# Substitutions in a nanobody designed against elongation factor 1-beta

Target, elongation factor 1-beta: MGEVAAVYKIMLDMEKKEHIKDILKEIGAREIQEEPIGFGITALKVIFILEDSSGNTEELEKKINKIEGINSVQVEGVSLV

Starting binder, a nanobody numbered sequentially along its chain: QVQLVESGGGLVQAGGSLRLSCAVSGRTSSVSAVGWFRQAPGKEREFVATILWNVDIALYADSVKGRFTISRDTAKNMVFLQMNSLKIEDTALYYCAVSTDRWIDLSNPEEQYAYWGQGTQVTVSS

Structure prediction before any mutation:
């Protein structure tokens, strides 16, 4: 089956950042990068590997949005693997 | 080069449904993703949905999630946008577009999609 690397930008409560990173790893994040965006705020750039399957991105985004401290989840792009 | 022809636009009452079609022709072997964009009068063109060509993975703008579904028929080189629960603010000229890049940058999508159709008008009335 085909695979895709999906890159998300996640805004969050900074006080919960490390806990959120742990949960993201548990749900399958392949890579997590911290991205300073100014004014003492850090976003996370998170990479997931998705397989050819209906509804994968919707289920993933719902899981991420349920994590306490998530302010927004936005897909920045996808890379064909 | 890739060529795109949209169809299926029209006038519809709020709450109604429409299905847009996009016929993709030309050098289709280079197609990596097909997307829908829309432009309302006086507004910037905005991303609506995209589907990867060789992998059945779709991505949607927040404003259309749960209401619109993008799908593809690779044997016929067609992409479809099923639009349900239409709102007046969905009124726009809808464009089909193709990316040939392996990286699909949704943060700056107009630069990422190289080929564009001429658009099909969707008008939602109360």
């Amino acid at each position: 089956m085909g695979e895709v690397a999906a890159v998300y930008k996640i805004m969050l409560d900074m006080e919960k950042k490390e806990h959120i990173k742990d949960i993201l790893k548990e749900i399958g994040a392949r890579e997590i990068q911290e991205e300073p965006i100014g004014f003492g705020i850090t976003a996370l750039k998170v990479i997931f590997i998705l397989e050819d399957s209906s509804g994968n991105t919707e289920e993933l985004e719902k899981k991420i949005n349920k994590i306490e401290g998530i302010n927004s989840v936005q897909v920045e792009g996808v890379s064909l693997v | 080069q890739v060529q795109l022809v949209e169809s299926g636009g029209g006038l519809v009452q709020a709450g109604g449904s429409l299905r847009l079609s996009c016929a993709v022709s030309g050098r289709t072997s280079s197609v990596s993703a097909v997307g829908w964009f829309r432009q309302a009068p006086g507004k910037e063109r905005e991303f609506v949905a995209t589907i990867l060509w060789n992998v059945d993975i779709a991505l949607y703008a927040d404003s259309v999630k749960g209401r619109f579904t993008i799908s593809r028929d690779t044997a016929k080189n067609m992409v479809f946008l099923q639009m349900n629960s239409l709102k007046i603010e969905d009124t726009a000229l809808y464009y089909c577009a193709v990316s040939t890049d392996r990286w699909i940058d949704l943060s700056n999508p107009e630069e990422q999609y190289a080929y564009w159709g001429q658009g099909t008008q969707v008008t939602v009335s109360s």

Every structure and binding effect described here is a computed prediction, not a measurement.

Mutant 1. Should the binder carry isoleucine 57 to valine, its predicted affinity falls below that of the starting design. In CDR2, Ile57 rests against the target's Val4 and Leu50, whereas the mutant cannot be placed on the target with confidence. Valine is one carbon shorter, so this hydrophobic patch may need isoleucine's full reach. Ile57 stays.

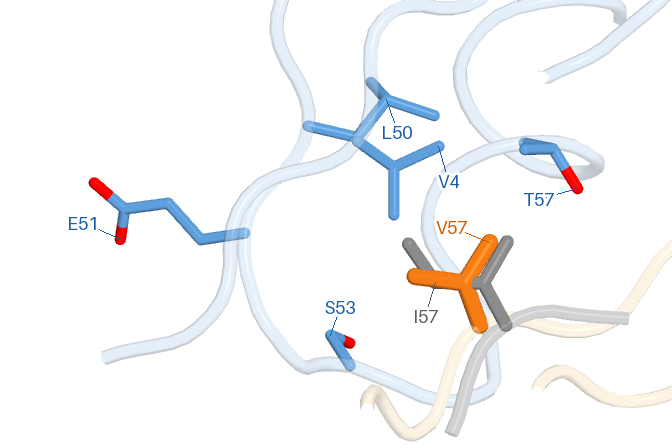
Isoleucine 57 to valine near target Val4 and Leu50, with the old side chain gray, the new one orange and target residues blue. Here and below, any dashes link polar atoms that lie close in one sampled model; the text follows the consensus of the predictions, so the two can differ.

Mutant 2. The valine 55 to isoleucine mutant is predicted to bind about as well as the best design so far. This CDR2 residue keeps the target's Gly2 and Asp52 as neighbors but loses Val4, while binder Leu106 picks up target Gly77. The extra carbon seems to find nothing useful to fill, and Val55 is kept.

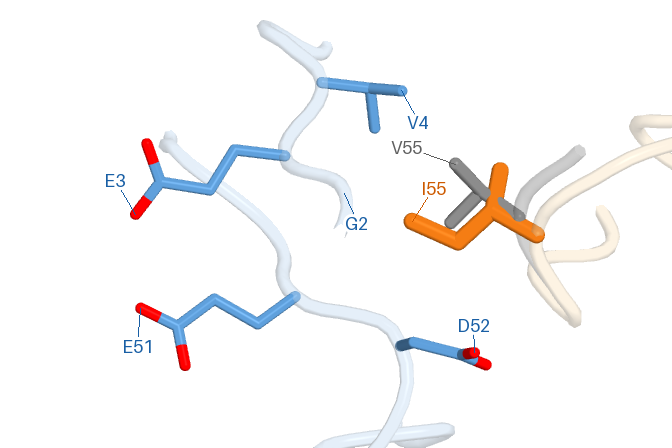
Valine 55 to isoleucine, with target Gly2, Val4 and Asp52.

Mutant 3. If isoleucine 104 to alanine is introduced, the predicted verdict is weaker binding. Ile104, in CDR3, makes a backbone-to-backbone hydrogen bond with target Val78 and also lies against that residue. With alanine, no reliable complex emerges. Alanine could make the same backbone bond, so the missing hydrophobic bulk is the likelier cause. Ile104 stays.

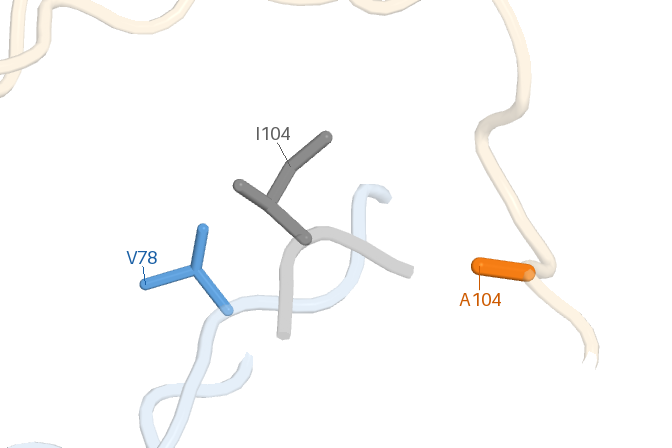
Isoleucine 104 to alanine, laid onto the earlier design's pose, with target Val78.

Mutant 4. Alanine 58 to valine is unfavorable for predicted binding. Ala58, in CDR2, hydrogen-bonds through its backbone to target Thr57, and the mutant's position on the target is uncertain. A branched side chain may crowd this close approach, though there are no new contacts to confirm that. The substitution is dropped.

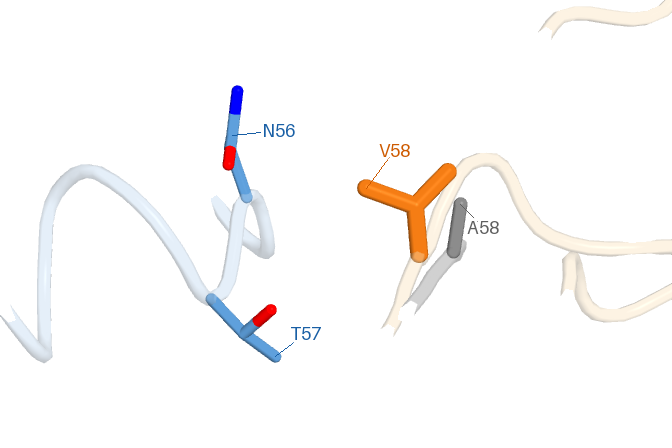
Alanine 58 to valine, with target Asn56 and Thr57.

Mutant 5. The binder is modified by aspartate 56 to arginine, and its predicted affinity holds roughly steady. Asp56, in CDR2, bonds through its backbone to target Asp52, which brings their negative charges close. Arginine keeps the bond and removes the like-charge pairing but forms no salt bridge. Elsewhere, binder Leu106 gains target Gly77, while binder Val55 and Arg102 stop nestling against target Val4 and Leu80, respectively. Asp56 is retained.

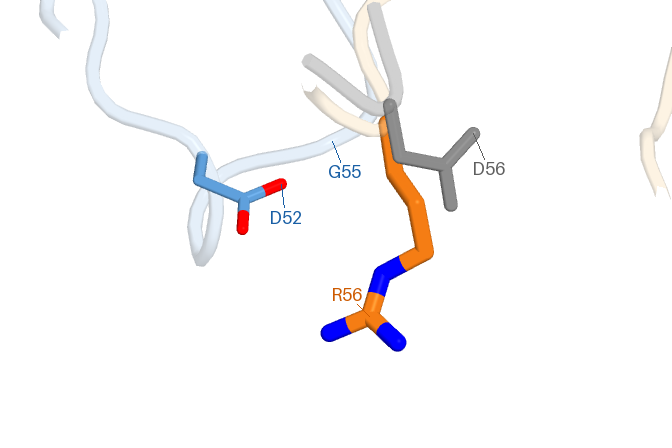
Aspartate 56 to arginine, with target Asp52 and Gly55.

Mutant 6. Should the binder carry aspartate 56 to glutamine, its computed affinity stays about level with the best design so far. The backbone bond to target Asp52 again survives, and binder Tyr60 comes to touch target Glu58. Negative, positive and neutral side chains all fare alike, which suggests that charge here matters little. Asp56 remains.

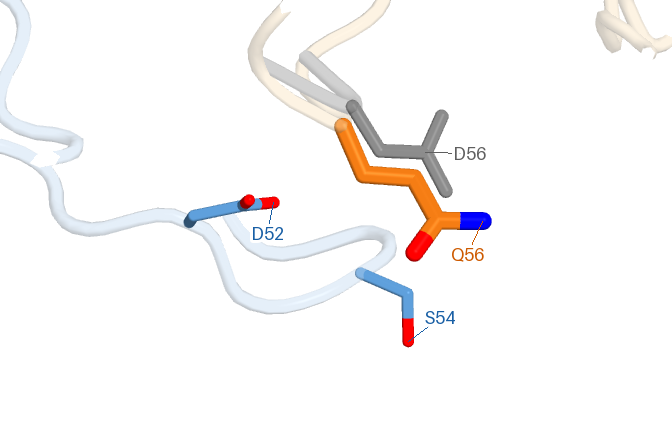
Aspartate 56 to glutamine, with target Asp52 and Ser54.

Mutant 7. The arginine 102 to glutamine mutant is expected to be about as able to bind the target. Arg102, in CDR3, lies against target Leu80 and hydrogen-bonds to its backbone through both main chain and side chain. Glutamine loses only the side-chain bond, so that bond and the positive charge appear dispensable. With nothing gained, Arg102 stays.

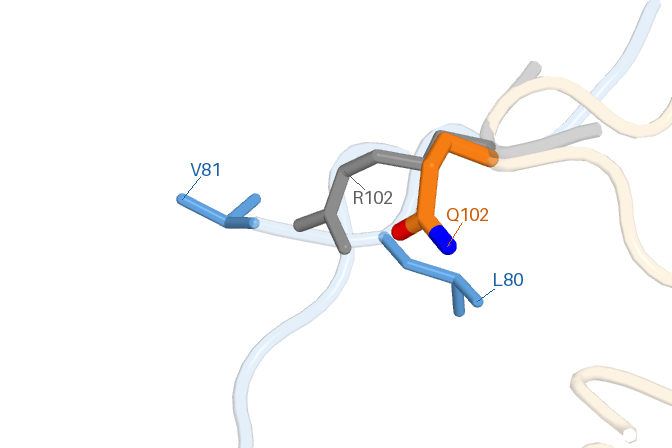
Arginine 102 to glutamine, with target Leu80 and Val81.

Mutant 8. If leucine 106 to serine is introduced, the predicted verdict is a large improvement. Leu106, in CDR3, touches target Val75 and pairs backbone to backbone with Glu76. Serine preserves both interactions, fits against Glu76 too, and adds hydroxyl hydrogen bonds to the backbone of Val75 and Glu76. A small polar group probably suits this strand because it can satisfy exposed backbone atoms, as leucine cannot. The gain comes even though binder Leu52 and Ile57 lose target Val4, and binder Ala58 loses its bond to target Thr57. This mutant becomes the best design so far.

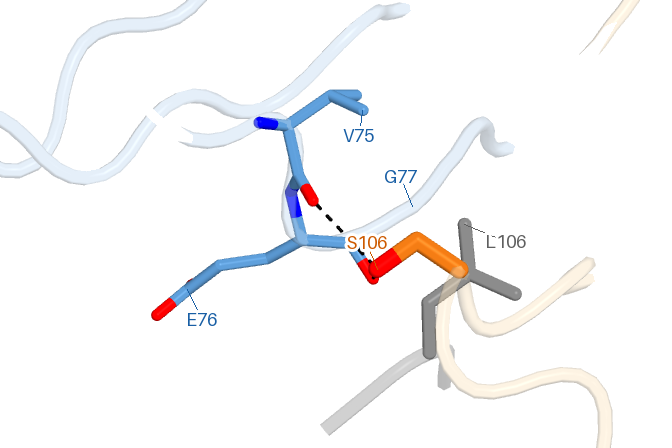
Leucine 106 to serine, with target Val75, Glu76 and Gly77.

Mutant 9. Isoleucine 104 to leucine, made on the Ser106 design, is predicted to be unfavorable. Leucine keeps the backbone bond and side-chain contact with target Val78, and binder Leu52 regains target Val4, so the contacts do not explain the decline. Isoleucine branches next to the backbone and favors an extended chain, which may matter for pairing with a strand. Ile104 stays.

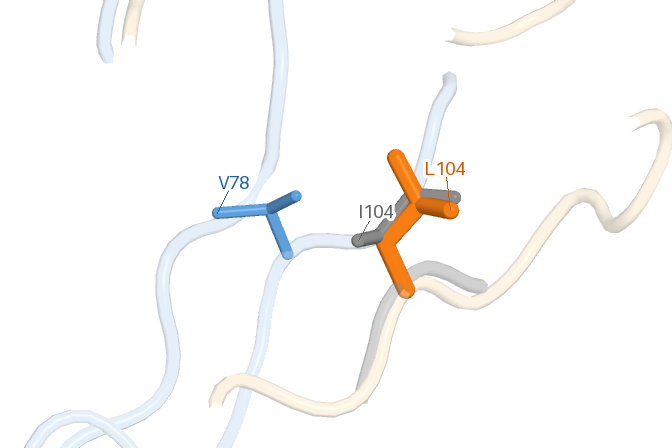
Isoleucine 104 to leucine, with target Val78.

Mutant 10. With serine 106 to phenylalanine, the binder's modelled affinity falls. The ring covers target Val75, Glu76 and Gly77, and the main-chain pairing with Glu76 persists, but the hydroxyl's bonds are gone. Broader nonpolar contact apparently cannot repay their loss, and Ser106 is kept.

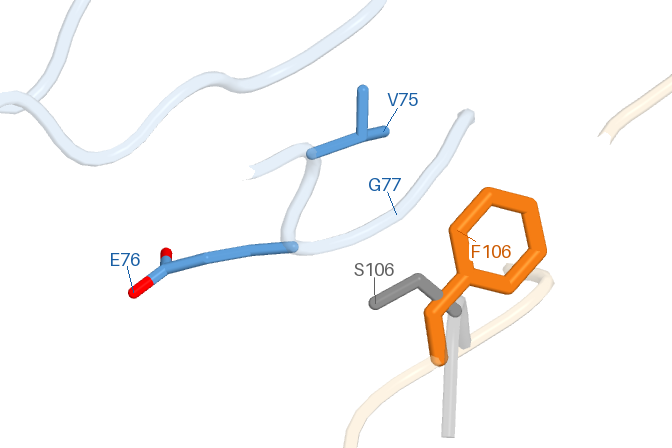
Serine 106 to phenylalanine, with target Val75, Glu76 and Gly77.

Mutant 11. Should the binder carry isoleucine 104 to valine, its predicted affinity drops below that of the best design so far. Valine still bonds to and touches target Val78, so the contacts show no cause. It shares isoleucine's branching but is smaller, suggesting that volume matters as well as shape. Ile104 is retained.

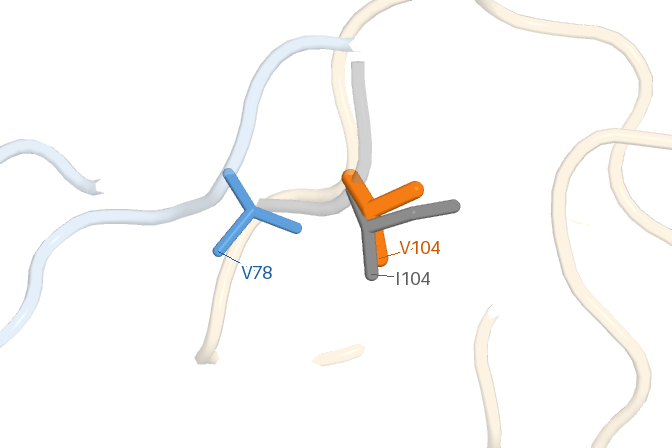
Isoleucine 104 to valine, with target Val78.

Mutant 12. The tryptophan 103 to leucine mutant is predicted to be far less able to bind. Trp103, in CDR3, spreads across the target's Val7, Glu76, Gly77, Val78 and Ser79, and the mutant has no dependable docked arrangement. Glycine's lack of a side chain probably leaves room for a broad, flat ring, a space that leucine would fill poorly. Trp103 stays.

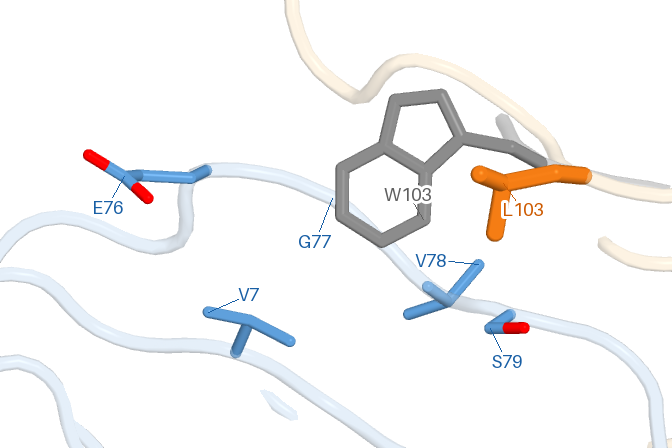
Tryptophan 103 to leucine, laid onto the earlier design's pose, with target Val7 and Glu76 through Ser79.

Mutant 13. If isoleucine 104 to histidine is introduced, the computed verdict is a large impairment. In place of isoleucine's bond and close fit with target Val78, the modelling settles on no trustworthy complex. A flat, polar ring is presumably a poor partner for valine's hydrocarbon side chain. The substitution is dropped.

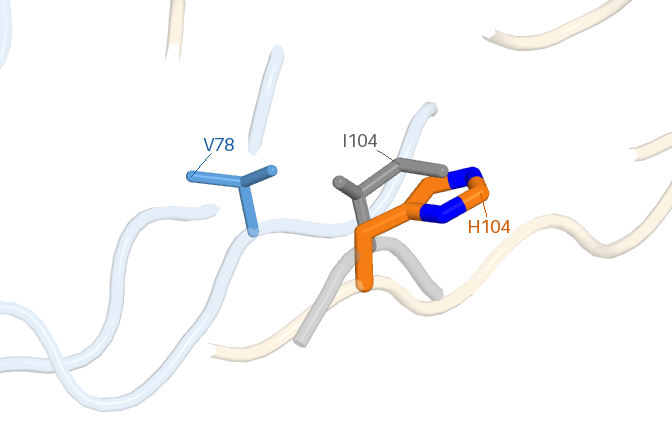
Isoleucine 104 to histidine, with target Val78.

Mutant 14. Isoleucine 57 to threonine is unfavorable for modelled binding. In the best design so far, Ile57 touches target Leu50, whereas threonine touches Val4 instead. Binder Leu52 and Val55 gain target Val4 and Leu80, respectively, but in CDR3 Arg102 loses its main-chain pairing with target Leu80 and Trp103 loses target Ser79. As with valine, a shorter side chain seems to serve this patch poorly, and here the effect appears to spread beyond CDR2. Ile57 remains.

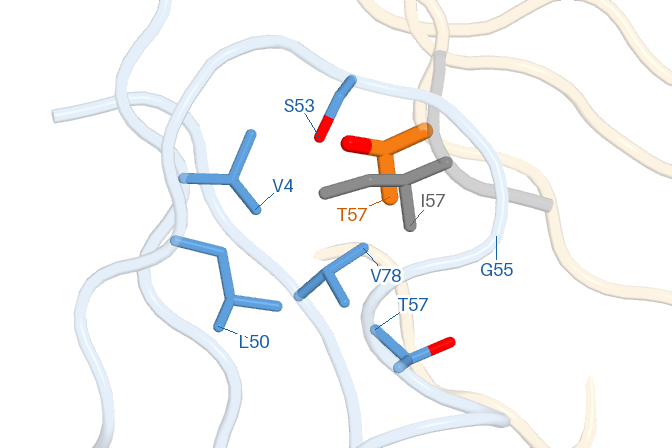
Isoleucine 57 to threonine, with target Val4, Leu50, Thr57 and Val78.

Mutant 15. The binder is modified by aspartate 105 to tyrosine, and its predicted affinity falls sharply. Asp105 only grazes target Glu76 and Gly77, yet the mutant cannot be docked convincingly. Such faint contacts do not account for the loss. Aspartate may help shape CDR3 between Ile104 and Ser106, or tyrosine may be too bulky there. Asp105 is kept.

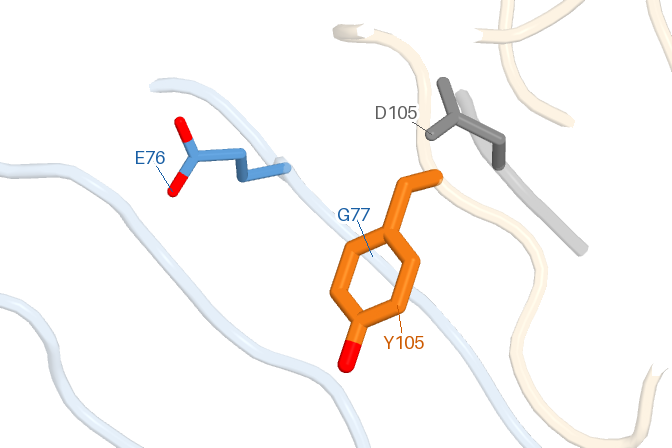
Aspartate 105 to tyrosine, with target Glu76 and Gly77.

Mutant 16. Should the binder carry leucine 59 to phenylalanine, its predicted affinity rises. At the start, this CDR2 leucine lies against target Thr57, Val75 and Val78, but in the Ser106 design it merely brushes Thr57 and Val75. Phenylalanine makes firm contact with Val75, so the larger hydrophobic ring plausibly closes a gap. The mutant, carrying Phe59 and Ser106, becomes the best design so far.

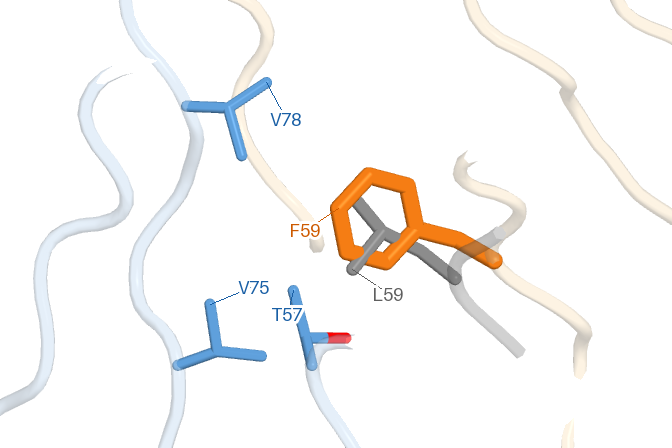
Leucine 59 to phenylalanine, with target Thr57, Val75 and Val78.

Mutant 17. The serine 106 to isoleucine mutant is expected to bind less well than the best design so far. Isoleucine touches target Val75 and Gly77 and keeps the main-chain pairing with Glu76, but cannot replace the hydroxyl's bonds. Binder Leu52 and Ile104 both lose their packing with target Val78, and framework Lys65 loses a salt bridge to target Glu58. Binder Leu52 and Phe59 gain target Val4 and Thr57, while binder Asp56 nears the like charge of target Asp52. Leucine, phenylalanine and isoleucine all trail serine, which points to the value of a small hydrogen-bonding group. Ser106 stays.

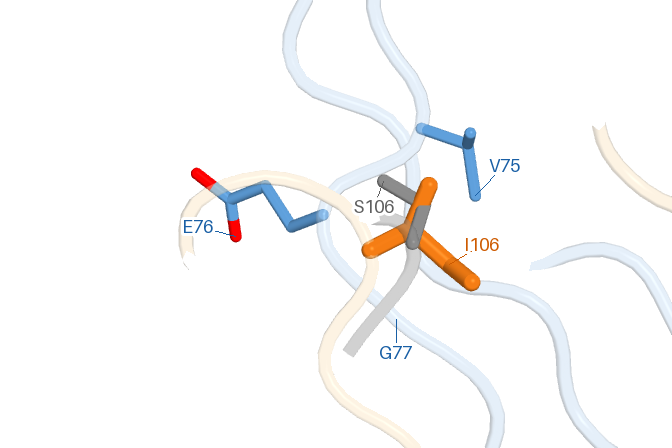
Serine 106 to isoleucine, with target Val75, Glu76 and Gly77.

Mutant 18. If glutamine 112 to threonine is introduced, the predicted verdict is much weaker binding. Neither side chain at this CDR3 position keeps a steady contact with the target. Binder Lys65 switches its salt bridge from target Glu58 to Glu61, and binder Val55 loses target Val4. These shifts hardly explain so large a fall, and an effect on the loop's shape is only a guess. Gln112 is retained.

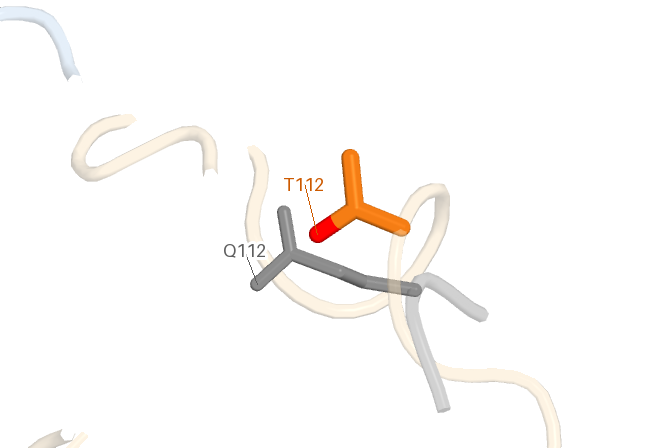
Glutamine 112 to threonine, with no target residue close enough to be drawn.

Mutant 19. Isoleucine 104 to leucine, now made alongside Phe59 and Ser106, is unfavorable for predicted binding. As before, the bond and contact with target Val78 persist and binder Leu52 gains target Val4, leaving no visible cause. The same result in both backgrounds supports a preference for isoleucine's particular shape, and Ile104 stays.

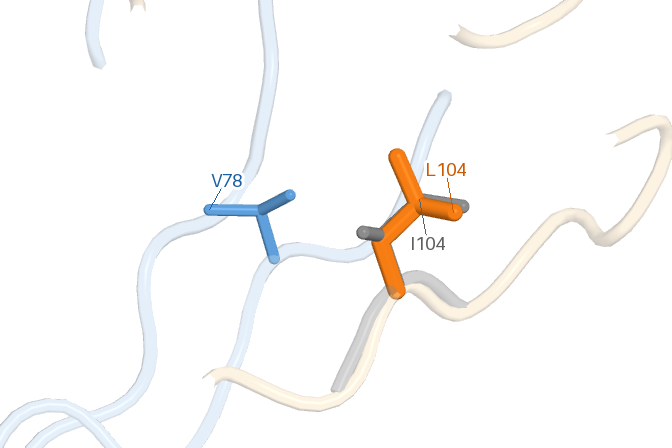
Isoleucine 104 to leucine in the design carrying Phe59, with target Val78.

The best design overall is mutant 16, which carries leucine 106 to serine and leucine 59 to phenylalanine. It is predicted to bind far better than the starting design, although its modelled interface is only moderately certain.

Final binder: QVQLVESGGGLVQAGGSLRLSCAVSGRTSSVSAVGWFRQAPGKEREFVATILWNVDIAFYADSVKGRFTISRDTAKNMVFLQMNSLKIEDTALYYCAVSTDRWIDSSNPEEQYAYWGQGTQVTVSS

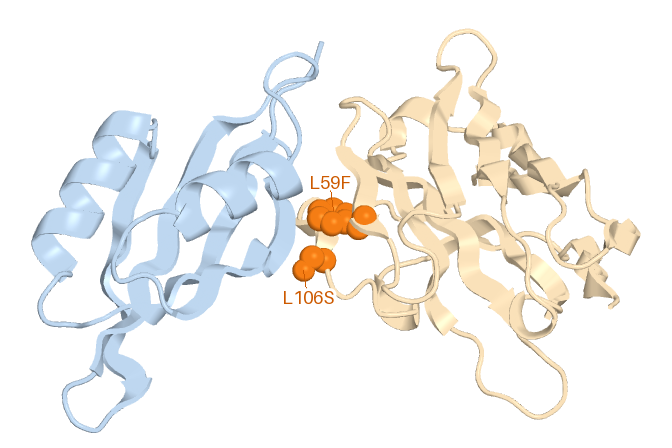
The whole final complex, with the target pale blue, the binder pale orange and the side chains that differ from the start as orange spheres.

The predictions favor a binder whose CDR3 follows the target's Val75 to Leu80 strand, with binder residues 102, 104 and 106 pairing their backbones with target Leu80, Val78 and Glu76. They favor tryptophan's broad ring at 103, isoleucine at 104 against target Val78, and serine at 106, where a hydroxyl can reach the target's backbone. In CDR2, they favor hydrophobic side chains with enough reach, namely Ile57 for target Leu50 and Phe59 for target Val75. Binder Leu52 on target Val78, binder Val55 at the target's N-terminus and the salt bridge from binder Lys65 to target Glu58 round out the modelled interface.

Binder positions 55, 56 and 102 tolerate the substitutions tried in the starting design, with no predicted gain. The predictions argue against shortening binder residues 57 or 103, enlarging Ala58, putting a large hydrophobic residue at 106, or replacing Ile104 even with a close relative. They also favor keeping Asp105 and Gln112, where the substitutions tried cost a great deal despite little or no contact with the target.